Redesigning a minibinder against Xenopus S100-G

The starting design was a 64-residue minibinder with three helices, directed against Xenopus protein S100-G. It laid its third helix across a largely hydrophobic, helical surface of the target, with its first helix lining one edge of the site.

Target sequence: MANSPKSTLEKSIFDLVETYRKYAGDDCVLNQEELQKLAMKEFPTLCQSDEKEDIMKDVFAQMDMDGDNKVTFKEFALFYCYISISLAEMMCHCK

Starting binder sequence: SLPEETIEAMRGAESDDEMYAEIAKMKRRVRAAEKKDPNSAEARELKKNLIMMHFLLPYWIMQN

The predicted pose of the binder on its target:
Amino acid sequence: MANSPKSTLEKSIFDLVETYRKYAGDDCVLNQEELQKLAMKEFPTLCQSDEKEDIMKDVFAQMDMDGDNKVTFKEFALFYCYISISLAEMMCHCK
Amino acid sequence: SLPEETIEAMRGAESDDEMYAEIAKMKRRVRAAEKKDPNSAEARELKKNLIMMHFLLPYWIMQN
């Protein structure tokens, strides 16, 4: 892990981008297999589900709005934000 | 984001069993919508809700 004096939020932004890039191919997009590898490593609770493969297929379909079988960082980041917003609403009644 | 009803159901669950029951309930709603029309906006929205519940589950467990 990089030793950085950056704040928690600055580190979080950097880590999000670098994690995506780690799994994206040379064209800087995720295909379904790469997204599944990302999720298995970075969201391990999903890996414990008997339904993980079905869940990941549905996640990819939700992200890939154009149906071109590719997920850009923009699409990935928007989904990440949806998770974050939903978590905040669950924890503190923020809307 | 998740609908307010889904948020309230997750927050109101008092045990792991109740949370998994809420997830199972949402899964049944997804299957019913898919049977009616698998490509409908309703089916797509319910699938999105189910997916979010799965991503939120570890945080719910950590708080409870």
């Amino acid at each position: 892990m990089a030793n950085s004096p950056k704040s928690t939020l600055e580190k979080s932004i950097f880590d999000l981008v670098e994690t995506y890039r780690k799994y994206a191919g040379d064209d800087c997009v995720l295909n379904q297999e790469e997204l599944q590898k990302l999720a298995m490593k970075e969201f391990p609770t999903l890996c414990q589900s008997d339904e993980k493969e079905d869940i990941m297929k549905d996640v990819f379909a939700q992200m890939d709005m154009d149906g071109d079988n590719k997920v850009t960082f923009k699409e990935f980041a928007l989904f990440y934000c949806y998770i974050s917003i939903s978590l905040a609403e669950m924890m503190c009644h923020c809307k | 984001s998740l609908p307010e009803e889904t948020i309230e159901a997750m927050r109101g669950a008092e045990s792991d069993d109740e949370m998994y029951a809420e997830i199972a309930k949402m899964k049944r709603r997804v299957r019913a919508a898919e049977k009616k029309d698998p490509n409908s906006a309703e089916a797509r929205e319910l699938k999105k809700n189910l997916i979010m519940m799965h991503f939120l589950l570890p945080y719910w467990i950590m708080q409870n």

On the binder's third helix, Ile51, Met52, Phe55 and Leu56 met a surface that included target Phe43, Val59, Phe79, Ile83 and Leu87. The first helix reached target Ser86, Glu89 and Met90, while Lys27 on the second paired with target Glu51. No experiment stands behind the structures or binding outcomes described here; all are predictions. In each round, a script made replacements in the working design, the best binder up to that point, and the variant was compared with it.

Round 1 made the replacement His54Arg in the third helix, where histidine rested against target Ile55. The variant was predicted to enhance affinity and became the working design. Arginine kept that contact and also reached target Leu46, while binder Ile7 picked up target Ser86. The longer side chain probably covered more hydrophobic surface while bringing a positive charge near acidic target residues.

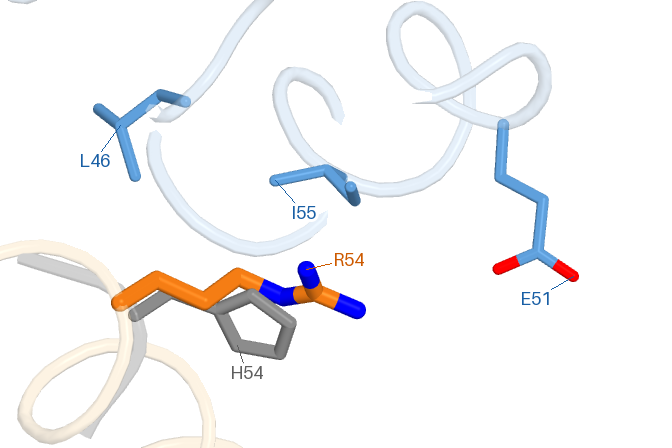
His54Arg, with the old side chain in gray, the new one in orange, and target Leu46, Glu51 and Ile55 in blue. Dashes in these pictures mark polar contacts in a single prediction; the text follows the consensus of the predictions, so the two can differ.

Round 2 combined Lys47Glu, Leu56Phe and Leu57Tyr in the third helix. Lys47 had grazed target Asp58 and Gln62, Leu56 had nestled against target Ser86, Leu87 and Met90, and Leu57 had no consistent partner. Predicted association was strongly disfavored relative to the working design, and the variant was dropped. It could not be placed reliably on the target, so there were no new contacts to interpret and no single replacement could be blamed.

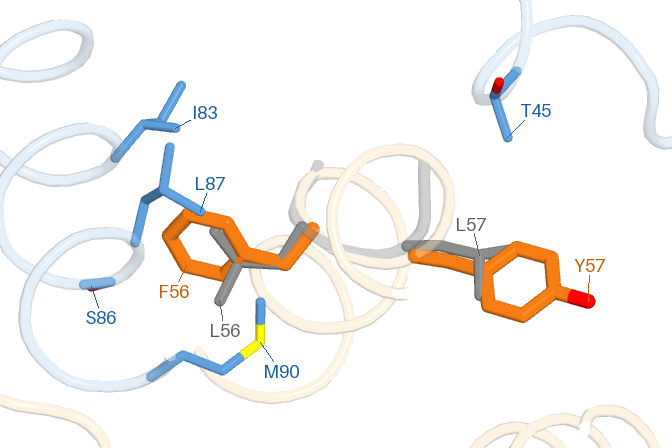
Leu56Phe and Leu57Tyr, with the variant laid onto the earlier design's pose beside target Thr45, Ile83, Ser86, Leu87 and Met90.

Round 3 tried Pro3Tyr in the first helix, where proline only brushed target Ser86. Following the replacement, modelled binding was essentially unchanged, and proline stayed. Tyrosine lay against target Tyr82, Ser86 and Glu89 and hydrogen-bonded to the serine and glutamate, while binder Ile7 lost target Met90. Hydrogen bonds at an interface edge compete with water, which may be why the added contacts brought no net gain.

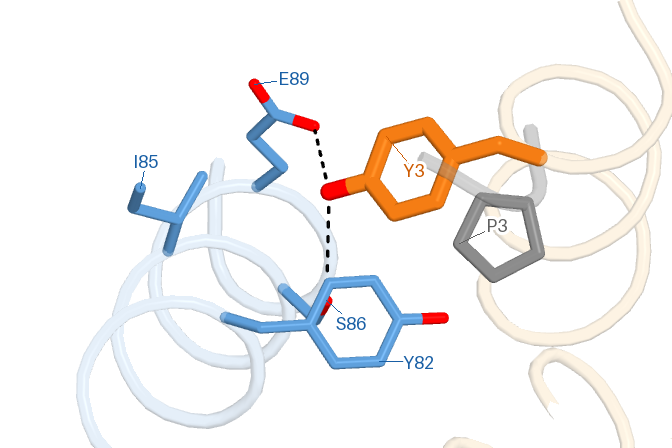
Pro3Tyr beside target Tyr82, Ile85, Ser86 and Glu89.

Round 4 introduced Asp16Ala in the second helix, at a position with no lasting target contact. It was flagged as making little difference to predicted affinity and was not kept. Alanine also stayed clear of the target. Contacts shifted elsewhere, with binder Arg54 gaining a salt bridge to target Asp58 and binder Lys27 losing its bridge to target Glu51, but the position itself was probably too remote to matter much.

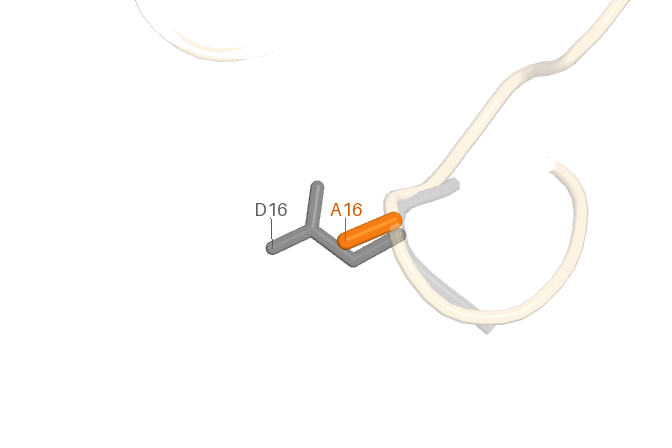
Asp16Ala, with the old binder laid onto the new pose and no target residue close enough to be drawn.

Round 5 tested Gln63Ala near the end of the third helix, where glutamine lightly touched target Met91. The variant was predicted to lower affinity and was set aside. Alanine settled against that methionine, so the local contact did not explain the result. Among mixed changes elsewhere, binder Lys27, Arg44 and Lys48 lost interactions with target Glu51, Gln62 and Tyr82, respectively, which may have contributed.

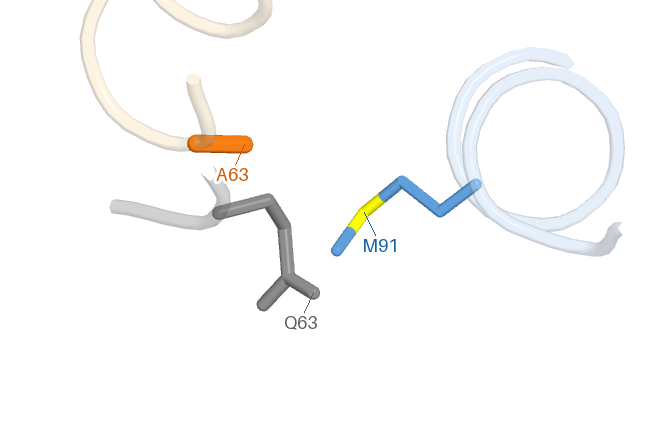
Gln63Ala beside target Met91.

Round 6 made the replacement Trp60Tyr in the third helix, where tryptophan leaned on target Met90. For this binder, computed association was disfavored relative to the working design, which kept its tryptophan. Tyrosine only skimmed the methionine. Its smaller ring probably could not supply the broad surface that tryptophan offered to that flexible, nonpolar side chain.

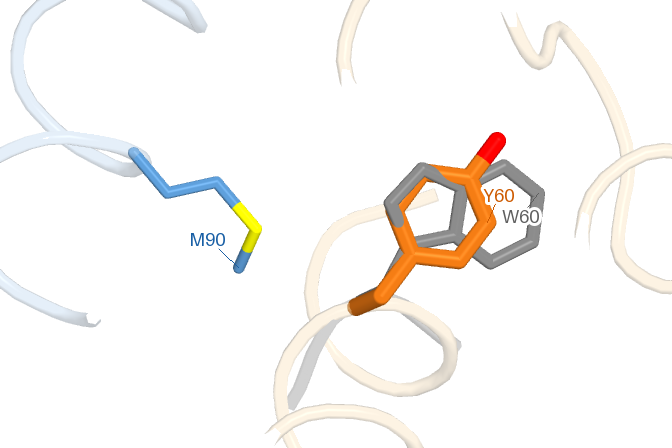
Trp60Tyr beside target Met90.

Round 7 tried Pro3Arg, again replacing the first-helix proline that brushed target Ser86. The complex showed improved binding in the prediction, and Arg3 joined Arg54 in the working design. Arginine lay against target Tyr82 and Ser86, hydrogen-bonded to the serine and formed a salt bridge with target Glu89. Binder Arg11 also gained a hydrogen bond to target His93. Since tyrosine had reached the same residues without benefit, the charge pairing was the likeliest difference.

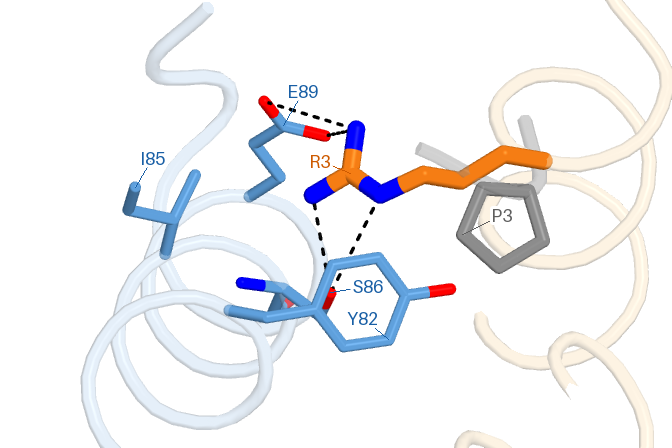
Pro3Arg beside target Tyr82, Ile85, Ser86 and Glu89.

Round 8 combined Arg44Gly, Tyr59His and Gln63Leu along the third helix. Arg44 had a backbone hydrogen bond with target Gln62, Tyr59 contacted target Leu87, and Gln63 by now rested on target Met91. The set was flagged as a predicted affinity gain, and all three replacements were carried forward. Glycine made no stable target contact, while His59 and Leu63 kept their predecessors' partners. Leucine plausibly suited methionine better than polar glutamine did, but none of these replacements was tested alone, so the credit belonged to the set.

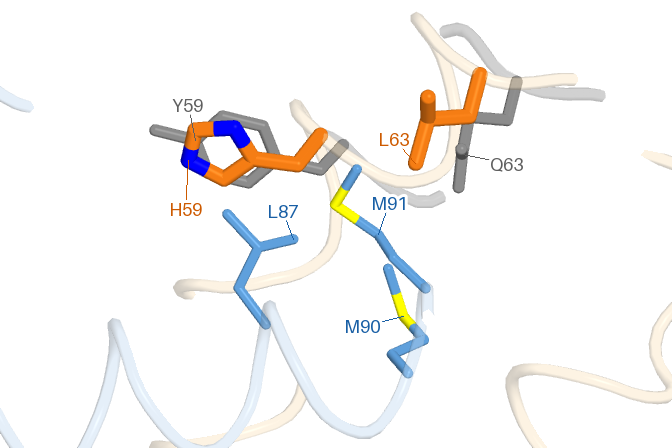
Gln63Leu and Tyr59His beside target Leu87, Met90 and Met91.

Round 9 tested Leu56Phe alone, replacing the leucine seated against target Ser86, Leu87 and Met90. The variant was predicted to lower affinity sharply and was discarded. As in round 2, no trustworthy bound arrangement emerged. The rigid ring was probably too bulky for the space leucine filled, and this replacement could have been enough to cause the earlier loss too.

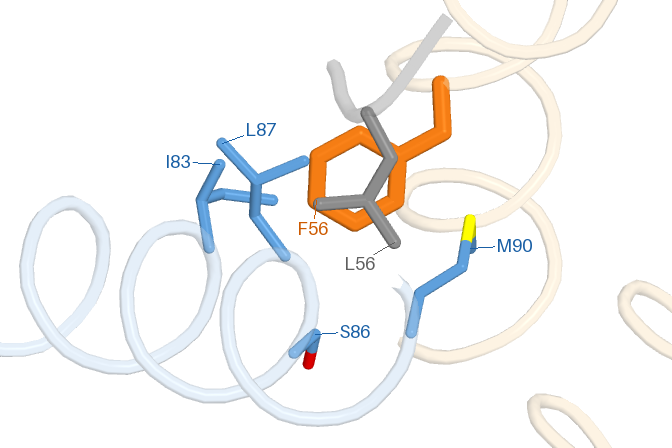
Leu56Phe with target Ile83, Ser86, Leu87 and Met90.

Round 10 brought together Met10Leu in the first helix and Lys48Ile and Trp60Tyr in the third. Met10 and Trp60 both contacted target Met90, and Lys48 lay along target Gln62 and Tyr82. Modelled association was heavily disfavored, and the working design stood. Leu10 and Ile48 retained those partners, but Tyr60 again hardly reached the methionine, and binder Ile51 lost target Gln62. Round 6 suggested that tyrosine accounted for some of the loss, though the share of the other replacements remained unknown.

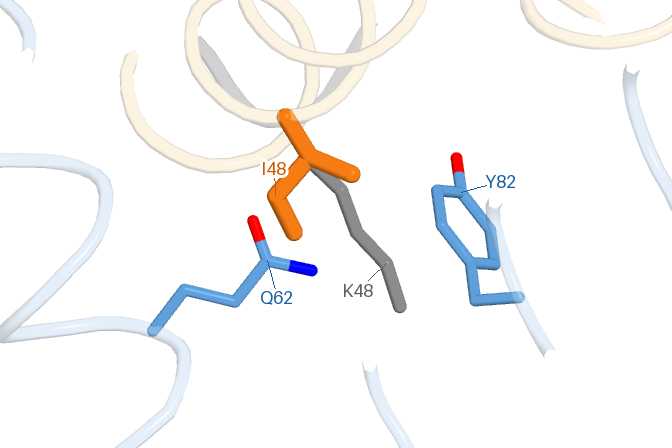
Lys48Ile beside target Gln62 and Tyr82.

Round 11 introduced Ile51Trp in the third helix, where isoleucine fitted against target Asp58, Val59, Gln62 and Phe79. Following the replacement, predicted binding was severely impaired, and isoleucine stayed. Tryptophan gave up target Asp58 and extended to target Tyr82 and Ile83, while binder Phe55 lost target Val59. The large ring probably disturbed its neighbor's fit, a reminder that reaching farther across a target need not improve a design.

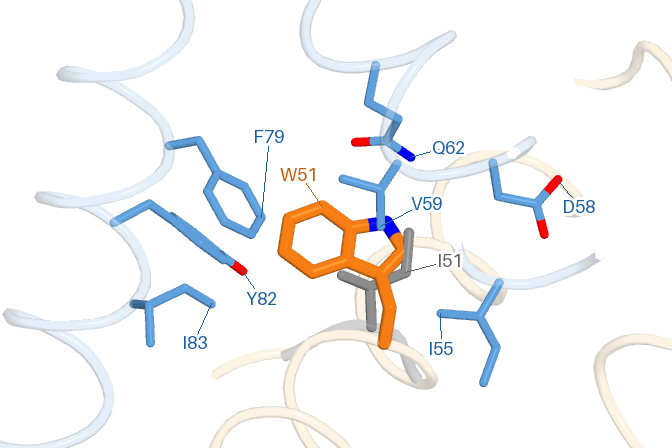
Ile51Trp among target Ile55, Asp58, Val59, Gln62, Phe79, Tyr82 and Ile83.

Round 12 combined Lys48Glu, Phe55Glu and Leu63Val in the third helix. Lys48 contacted target Gln62 and Tyr82, Phe55 sat among target Phe43, Leu46, Val59, Phe79 and Ile83, and Leu63 met target Met91. The set was flagged for a large loss of predicted affinity and was rejected. Glu48 still interacted with the same partners, but Glu55 retained only target Phe43 and Ile83, and Val63 no longer held the methionine. Placing a charge in a hydrophobic pocket was a likely cost, although its effect could not be separated from the others.

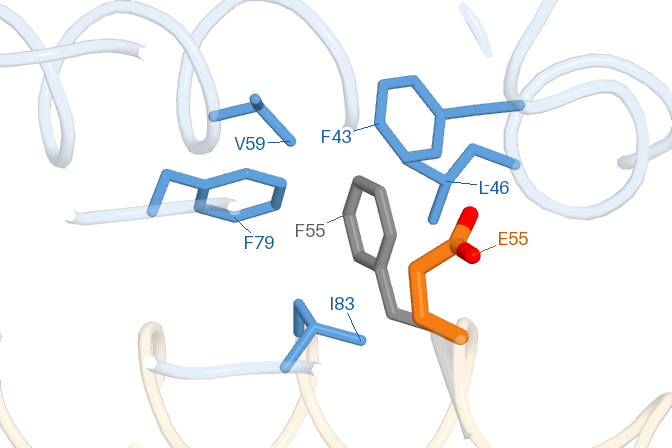
Phe55Glu with target Phe43, Leu46, Val59, Phe79 and Ile83.

Round 13 made the replacements Ile7Val, Lys48Arg and Leu56Val. In the first helix, Ile7 touched target Ser86, Glu89 and Met90. In the third, Lys48 met target Gln62 and Tyr82, and Leu56 met target Ser86, Leu87 and Met90. The variant was computed to have much lower affinity and was not adopted. Val7 lost the serine and Arg48 the tyrosine, while Val56 kept leucine's partners. The shorter valines may have filled their spaces less snugly.

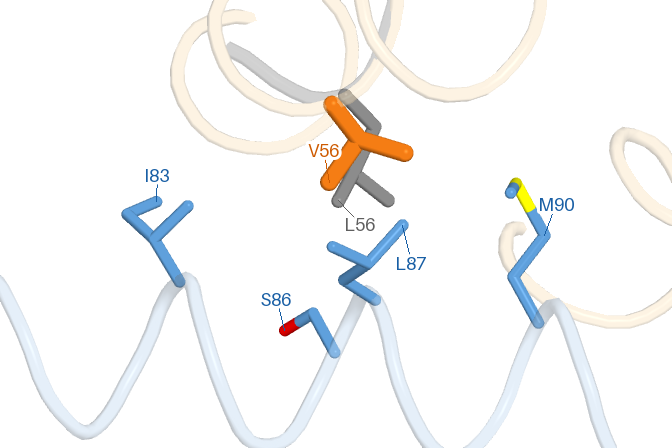
Leu56Val beside target Ile83, Ser86, Leu87 and Met90.

Round 14 tested Lys48Arg alone, at the lysine lying along target Gln62 and Tyr82. Predicted association was on par with the working design, which kept its lysine. Arginine contacted only the glutamine, so losing the tyrosine apparently cost little here. By inference, the large loss in round 13 came mainly from Ile7Val, Leu56Val or both.

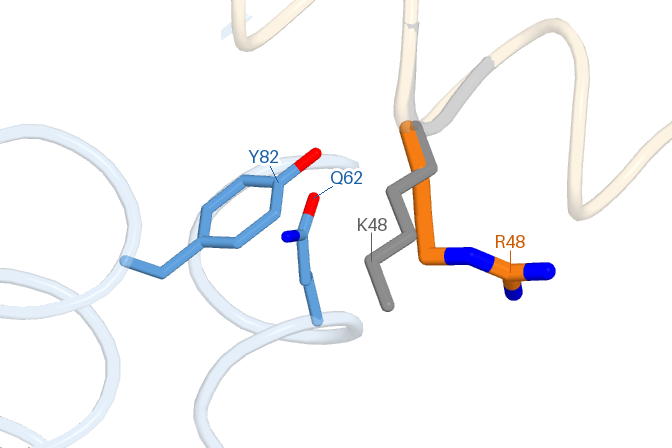
Lys48Arg beside target Gln62 and Tyr82.

Round 15 tried Phe55His, at the ring enclosed by target Phe43, Leu46, Val59, Phe79 and Ile83. The modelled complex showed greatly impaired binding, and phenylalanine stayed. Histidine lost target Val59 while keeping the other partners, and a new salt bridge from binder Lys47 to target Asp58 did not make up the difference. The smaller, more polar ring probably suited this oily pocket poorly, consistent with the glutamate variant in round 12.

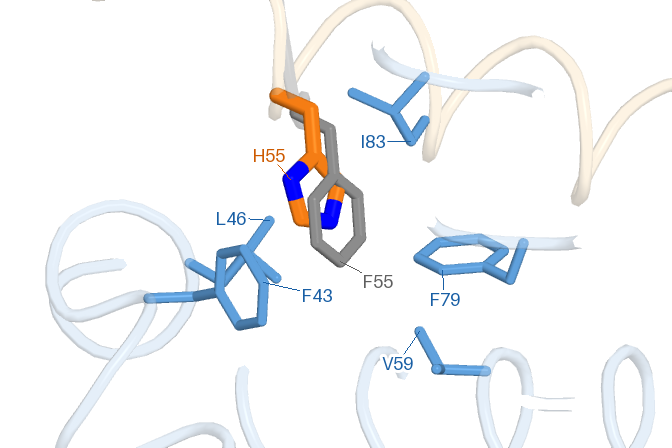
Phe55His among target Phe43, Leu46, Val59, Phe79 and Ile83.

Round 16 introduced Glu4Leu in the first helix, where glutamate had only glancing contact with target Lys95. It was flagged as roughly neutral for predicted affinity and was not kept. Leucine merely grazed target Glu89, suggesting that the position was too peripheral for either side chain to contribute much.

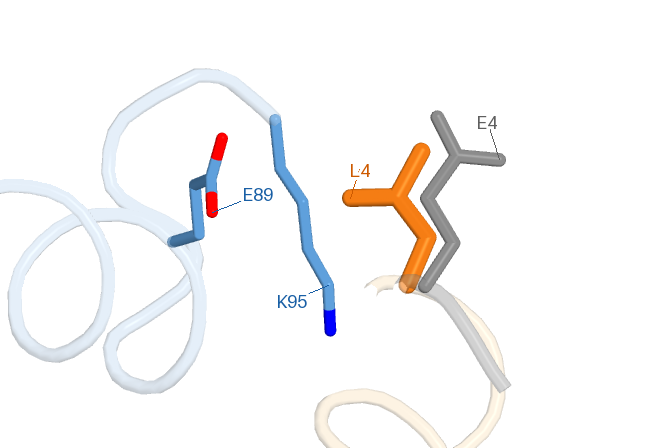
Glu4Leu with target Glu89 and Lys95.

The best design overall was the one established in round 8, carrying Pro3Arg, Arg44Gly, His54Arg, Tyr59His and Gln63Leu. Its predicted binding was far better than that of the starting design, and its interface was modelled with confidence.

Final binder sequence: SLREETIEAMRGAESDDEMYAEIAKMKRRVRAAEKKDPNSAEAGELKKNLIMMRFLLPHWIMLN

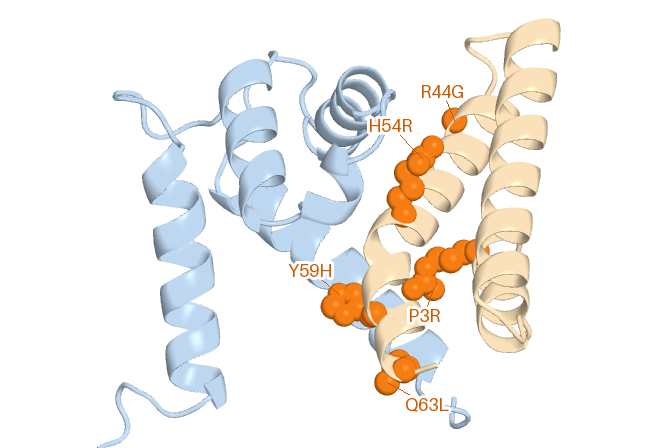
The whole final complex, with the target in pale blue, the binder in pale orange and side chains that differ from the start as orange spheres.

Against this target, the predictions favored a closely fitted hydrophobic face on the binder's third helix. That meant Phe55 in the pocket around target Phe43, Val59 and Phe79, a medium-sized Ile51 beside it, Leu56 against target Leu87 and Met90, and the broad ring of Trp60 on that same methionine, which binder Ile7 and Met10 also contacted. At the edges, they favored long, positively charged side chains: in the final model, binder Arg3 paired with target Glu89 and binder Arg54 with target Glu51. Binder Gly44, His59 and Leu63 were supported only as a group. The changes to avoid, according to the predictions, were bulky aromatics at binder positions 51 and 56, polar or charged residues at 55, a smaller ring at 60, alanine at 63, and probably shortening 7 and 56 together.